Target, a putative Mg2+ and Co2+ transporter CorC from Eubacteriales: MSAYSFIATDYEIQEVHNSKEKIITVQEAIKLGLKAHEFMPWENMNPNDKISFFEKEDDLYELVITKGTEYERNVRWYTDKPFIYSVNFKYTELRAKQLLEYIKENLIKGYQLEIWSIWLDDRQNIKPTICNYEQVSIDNLKQMYDWNDEKHVTHGCIIIKR

Starting minibinder, 94 residues: LDDLNNRVLPRAGGISLQFYRDMRDVVLETEKEVLKKGKEVKIDLEKLRRRFSEKLKEFGMSDKKIEIFVKNAYKVIKKRLKEYLKEKKKEEKQ

Predicted complex (target, then binder):
Amino acid sequence: MSAYSFIATDYEIQEVHNSKEKIITVQEAIKLGLKAHEFMPWENMNPNDKISFFEKEDDLYELVITKGTEYERNVRWYTDKPFIYSVNFKYTELRAKQLLEYIKENLIKGYQLEIWSIWLDDRQNIKPTICNYEQVSIDNLKQMYDWNDEKHVTHGCIIIKR
Amino acid sequence: LDDLNNRVLPRAGGISLQFYRDMRDVVLETEKEVLKKGKEVKIDLEKLRRRFSEKLKEFGMSDKKIEIFVKNAYKVIKKRLKEYLKEKKKEEKQ
């Protein structure tokens, strides 16, 4: 089935919207010379309708963090934290740096943050890696998210304490 | 499917990547089913409509726009599959 990643916390944290998504009107898109998606031609849309524009197709895979989960049952096998945020991106070092910066900006002194990567169909006994705020690094995220890394783990948890 | 203009997406109610993945999955599943038959492109428009309608409503698209989306998707998919099968037959004869 599929890998799923989430953050679990005792307090609310900020969502992250795709930083490369540009929301513009059909009128603006036409002025820019953009072609419509083949499934929704401009003649079938109003000039004030909104579309999402990406300068590169890979920009679709930028870091997104959203409150909630459609996999509540699976999540609750691993954590009882009240707030769950789904994490979606395609691994690159730059996107991992964005995630690390996000963690450091949203982790409050005296609190902790859990980061999970699991397979939805395969319940495992996961032993968390516990890091201080100062210890967490790109290497931790690389092992969790980069399928090409020799040390990549299929199920992982990092608990980051500040 | 990667040849479509995925840099410009119809407004999806939240997460463009999830909308793109859902759209891609329905198209790929439809193409896989048609290719099992081998020689002729046939697309079950009602099945495609049902799958897309469920997803597009979750993203806040109106019924009118869903109908347009589905009709255009059907035309594009059918044309591509016919061209693919035509090229495959040409290669087999050579």

The binder's short strand paired with the target strand carrying S52 and F54. Its first helix reached target L60 and Y61, and its third lay against target F39 and M40. All structures and binding effects were computed, and none was tested experimentally.

## Variant 1: positions 11, 17 and 24

Owing to R to E at position 11, L to K at position 17 and R to L at position 24, the complex was predicted to weaken. Binder position 11 exchanged its salt bridge with target E21 for a backbone hydrogen bond to S52. Binder K17 kept target Y61 but lost L60, and L24 made no persistent contact. The mutations could not be judged separately, and none was kept.

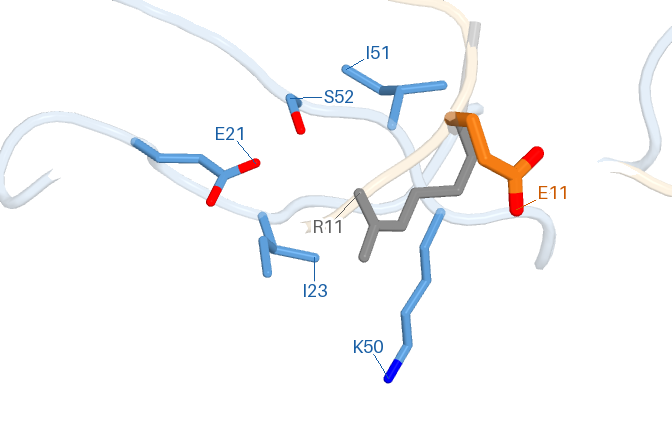
R to E at position 11 near target E21 and S52, with the old side chain gray, the new one orange and target residues blue. In every panel, a dashed line is a polar contact in that particular model; the discussion ignores those that don't recur across predictions.

## Variant 2: positions 4, 7 and 11

The predicted affinity conferred by L to P at position 4, R to K at position 7 and R to M at position 11 exceeded that of the starting design. Binder P4 gave up contact with target H37, E38 and F39, while K7 stayed paired with target F54. Binder M11 lost the E21 salt bridge but formed backbone hydrogen bonds with target S52, and neighboring A12 gained target I23 and I51. Extended strand pairing may have outweighed the losses. All three mutations were carried forward.

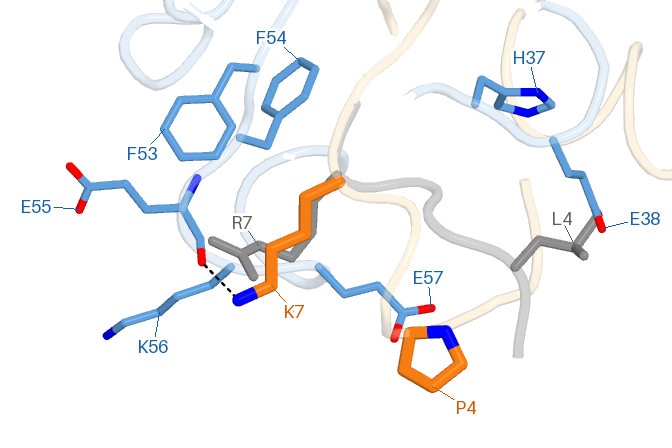
R to K at position 7 and L to P at position 4, with target H37, E38 and F53 through E57.

## Variant 3: positions 4, 12 and 69

Our calculations indicated that P to E at position 4, A to V at position 12 and F to I at position 69 strongly disfavored complex formation. No reliable binding mode emerged. Binder A12 had fitted against target I23, K50 and I51, and F69 against H37, F39 and M40. Crowding at the first site or lost aromatic packing at the second could have contributed.

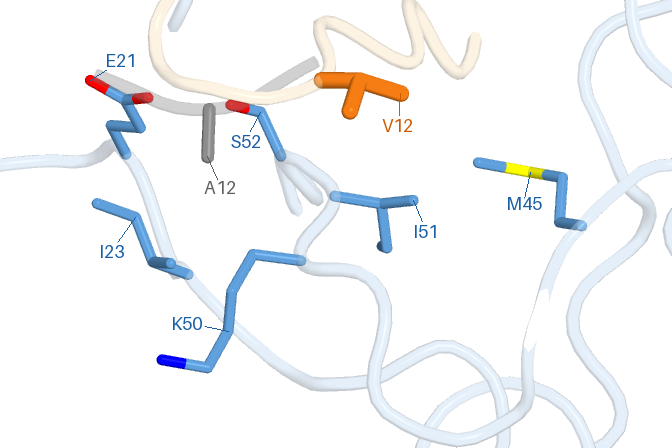
A to V at position 12, overlaid on the earlier pose near target I23, K50 and I51.

## Variant 4: position 69

The modeled outcome of F to Y at position 69 was a large loss in target engagement. Binder Y69 retained target M40 but lost H37 and F39, suggesting that this snug, largely nonpolar site had little room for a hydroxyl.

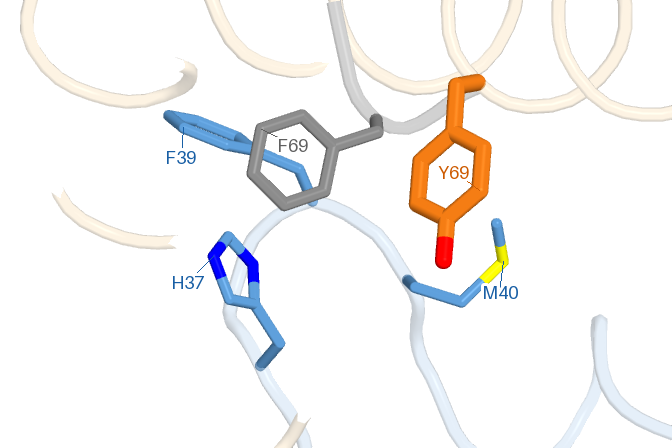
F to Y at position 69, with target H37, F39 and M40.

## Variant 5: position 72

Taken on its own, N to E at position 72 appeared to strongly disfavor predicted binding. The binder could not be placed with confidence. Its N72 had packed against target F39 and hydrogen-bonded to that residue's backbone, probably as a donor, a role a carboxylate cannot fill.

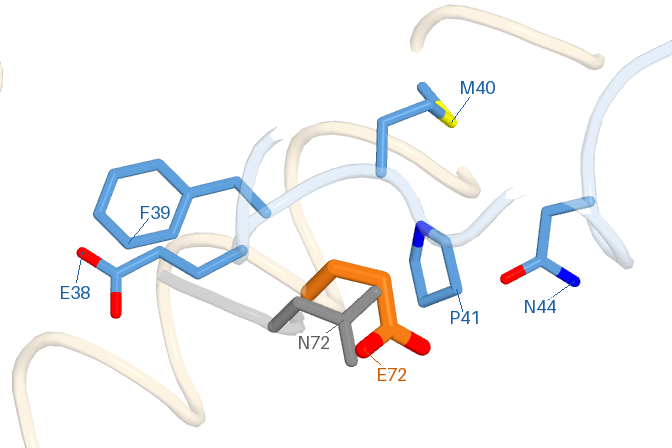
N to E at position 72, overlaid on the earlier pose near target F39 and N44.

## Variant 6: positions 7, 11 and 69

In the presence of K to P at position 7, M to F at position 11 and F to M at position 69, predicted binding appeared greatly diminished. The model gave no dependable pose. Proline lacks a backbone NH and may have disrupted pairing with target F54, although the other mutations also altered interface residues.

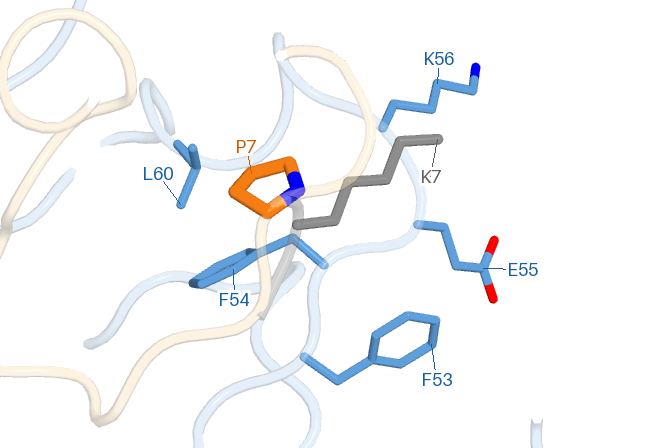
K to P at position 7, with target F53, F54 and E55.

## Variant 7: position 10

Owing to P to R at position 10, the modeled complex weakened sharply, and its arrangement became uncertain. Binder P10 had rested against target H37 and M40. A long, charged side chain probably replaced that compact ring poorly.

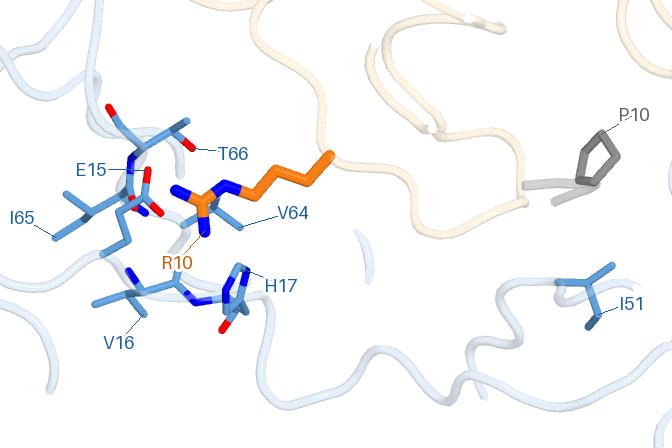
P to R at position 10, overlaid on the earlier pose near target H17, I51 and V64.

## Variant 8: positions 9, 17 and 69

The predicted affinity conferred by L to V at position 9, L to N at position 17 and F to M at position 69 fell far below that of the running best. No convincing pose remained. Binder L9 had paired with target S52, L17 had touched Y61, F89 and K90, and F69 had covered F39 and M40. With three sites changed, the cause was unresolved.

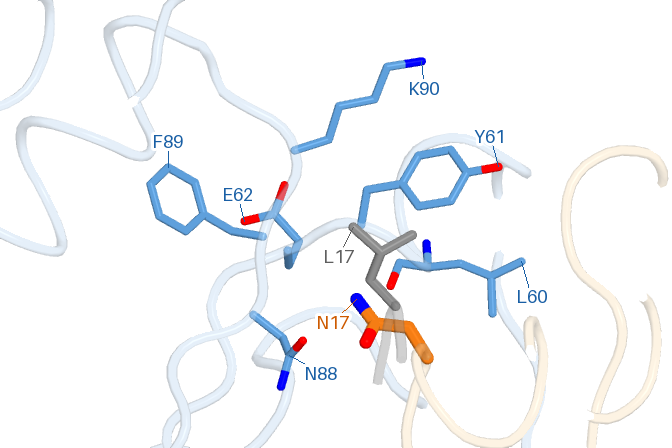
L to N at position 17, overlaid on the earlier pose near target Y61, F89 and K90.

## Variant 9: positions 8, 11 and 18

Our calculations indicated that V to T at position 8, M to L at position 11 and Q to M at position 18 heavily disfavored association. The binder's placement was unreliable. Its V8 had packed against target L34, W42 and I51, where a hydroxyl might be costly. Changes to M11, paired with target S52, and to peripheral Q18 could also have mattered.

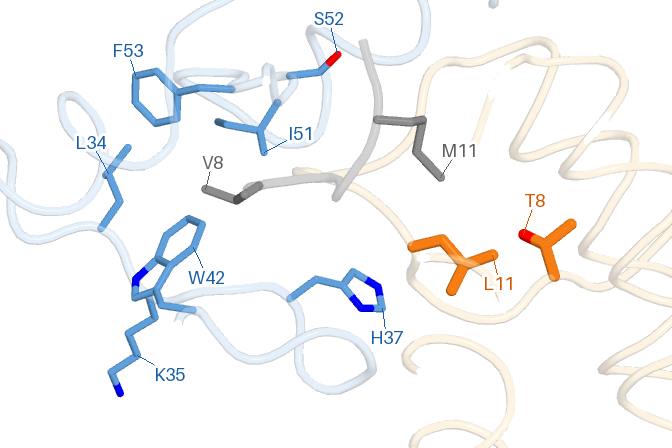
V to T at position 8 and M to L at position 11, overlaid on the earlier pose near target L34, W42 and S52.

## Variant 10: position 72

The predicted outcome of N to L at position 72 was a severe loss, without a well-defined complex. Leucine resembles asparagine in size but has no side-chain hydrogen-bonding group. Together with variant 5, this suggested that the amide's bond to the target F39 backbone was important.

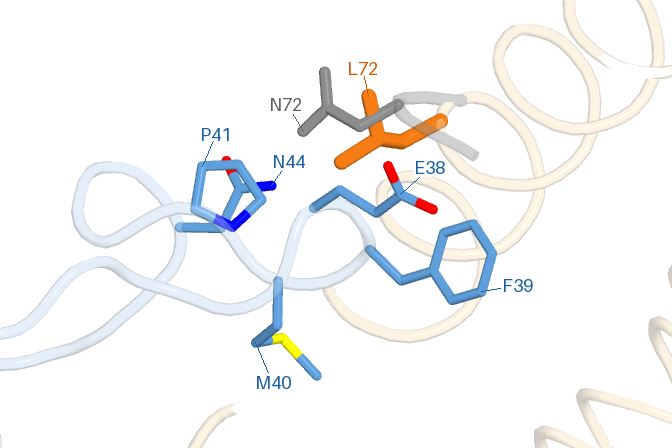
N to L at position 72, with target F39, P41 and N44.

## Variant 11: position 15

Taken on its own, I to D at position 15 appeared to favor binding in the model. Binder I15 had touched target E21 and F54, whereas D15 lay against V64 and hydrogen-bonded to N88. Binder L9 gained contact with target F54. A short polar side chain with a nearby partner apparently suited this loop, and D15 was carried forward.

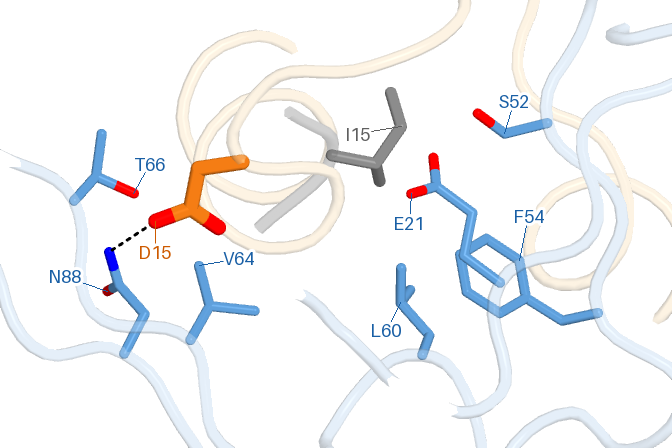
I to D at position 15, with target E21, F54, V64 and N88.

## Variant 12: position 17

In the presence of L to M at position 17, predicted binding appeared essentially unaffected. Binder M17 preserved packing against target Y61, N88 and F89, and met L60 through a backbone hydrogen bond. Either hydrophobic side chain seemed adequate, and L17 was retained.

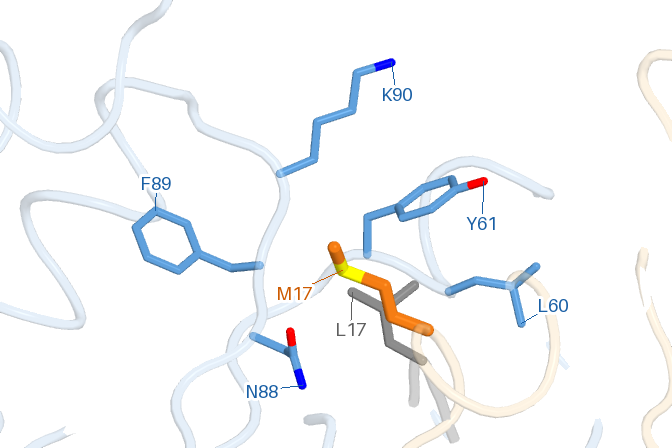
L to M at position 17, with target L60, Y61, N88 and F89.

## Variant 13: position 10

Owing to P to F at position 10, the complex was predicted to weaken substantially. Binder F10 kept target H37 and M40 and added M45, but binder L17 and R21 lost target F89. As with arginine, added bulk or the loss of proline's backbone constraint may have unsettled the fit.

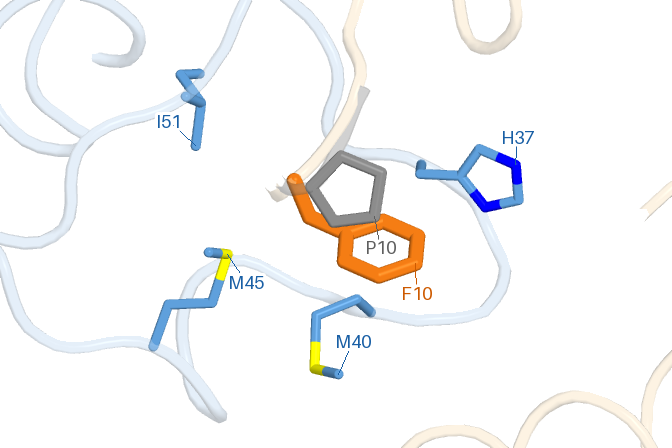
P to F at position 10, with target H37, M40 and M45.

## Variant 14: position 73

The computed affinity conferred by A to W at position 73 trailed far behind that of the running best. Binder W73 still touched target F39, but that residue lost contact with binder V27 and met M23 instead. The large indole probably displaced F39 from its place between the binder helices.

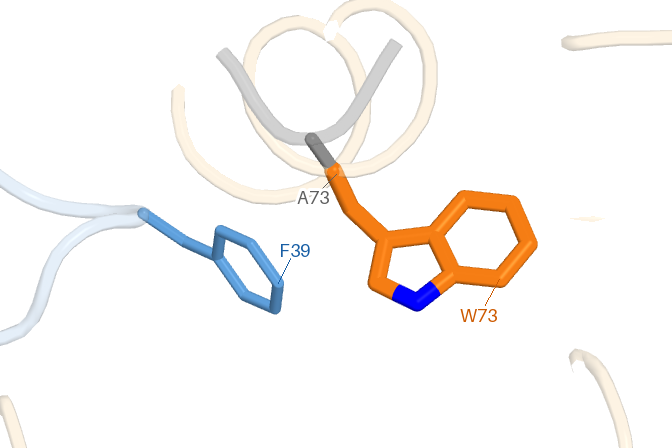
A to W at position 73, with target F39.

## Variant 15: position 7

Our calculations indicated that K to M at position 7 was roughly neutral toward complex formation. Binder M7 maintained backbone pairing with target F54 and packing against E57, while adding L60. The positive charge therefore seemed dispensable, though K7 stayed in the running best.

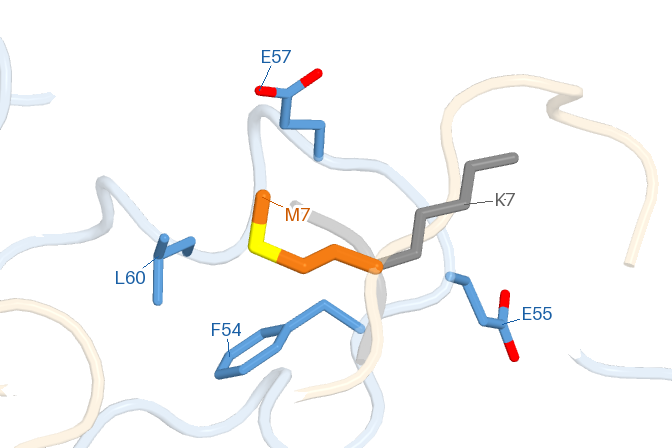
K to M at position 7, with target F54, E57 and L60.

## Variant 16: position 16

The modeled outcome of S to P at position 16 was improved engagement. Binder P16 gave up a hydrogen bond to target E21, kept F54 and gained N18, while binder N5 formed a backbone hydrogen bond with target E57. Proline is well suited to a helix's first turn and may have stiffened this junction. It was carried forward.

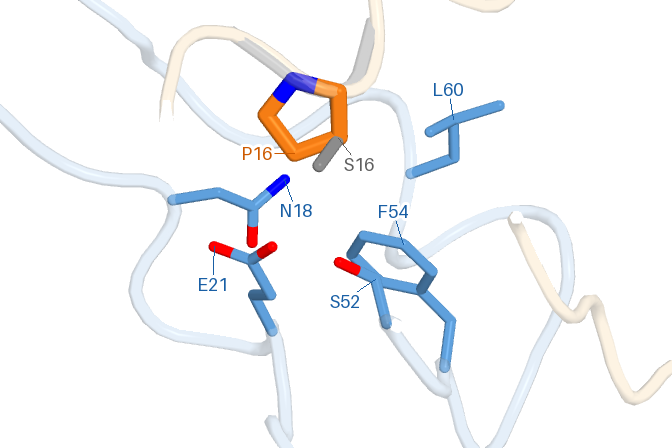
S to P at position 16, with target N18, E21 and F54.

## Variant 17: position 21

Taken on its own, R to H at position 21 appeared to disfavor predicted binding. Binder R21 had hydrogen-bonded to target N88, whereas H21 made no lasting contact, and binder L17 lost target N88 and F89. Histidine was probably too short, and R21 was retained.

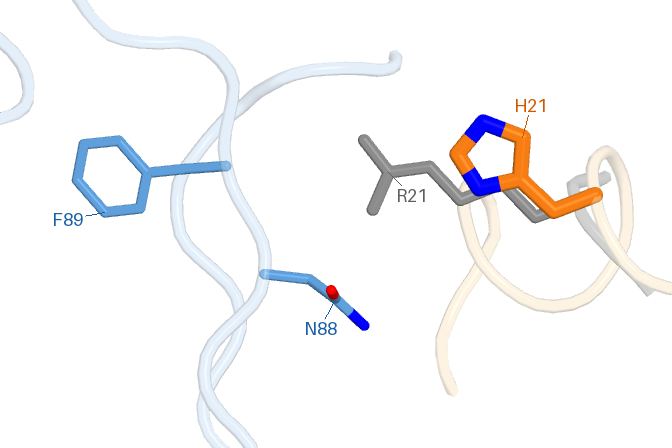
R to H at position 21, with target N88 and F89.

## Overall best design

Variant 16 was the best overall, with a confidently modeled interface and much stronger predicted binding than the start. It differed from the start by P4, K7, M11, D15 and P16.

Final sequence: LDDPNNKVLPMAGGDPLQFYRDMRDVVLETEKEVLKKGKEVKIDLEKLRRRFSEKLKEFGMSDKKIEIFVKNAYKVIKKRLKEYLKEKKKEEKQ

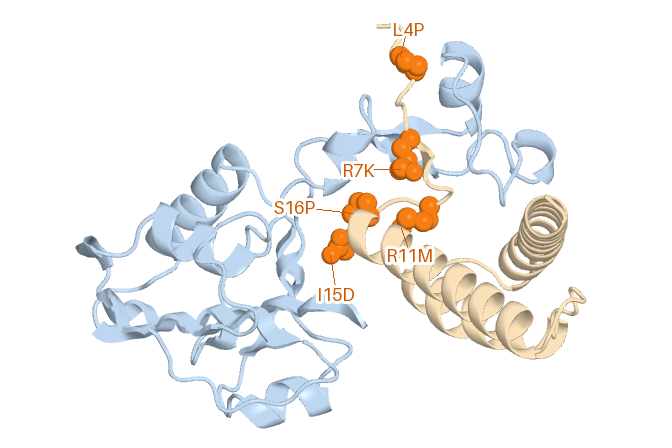
The final complex, with the target pale blue, the binder pale orange and side chains differing from the start as orange spheres.

The predictions favored backbone pairing from binder positions 7, 9 and 11 to target F54 and S52, with either K or M at position 7. Compact nonpolar residues flanked this pairing in the best design: binder V8 against target L34 and W42, P10 against H37 and M40, and A12 against I23 and I51. Around the first helix, the models favored D15 and R21 hydrogen-bonded to target N88, P16 against F54, and L or M at position 17 against Y61 and F89. Around target F39 and M40, they favored an unhydroxylated F69, the N72 amide and a small A73.

The clearest changes to avoid, according to the predictions, were bulk at binder positions 10 and 73, a hydroxyl at 69, loss of the amide at 72 and a shorter side chain at 21. Mutations tested only in combination remained individually unresolved.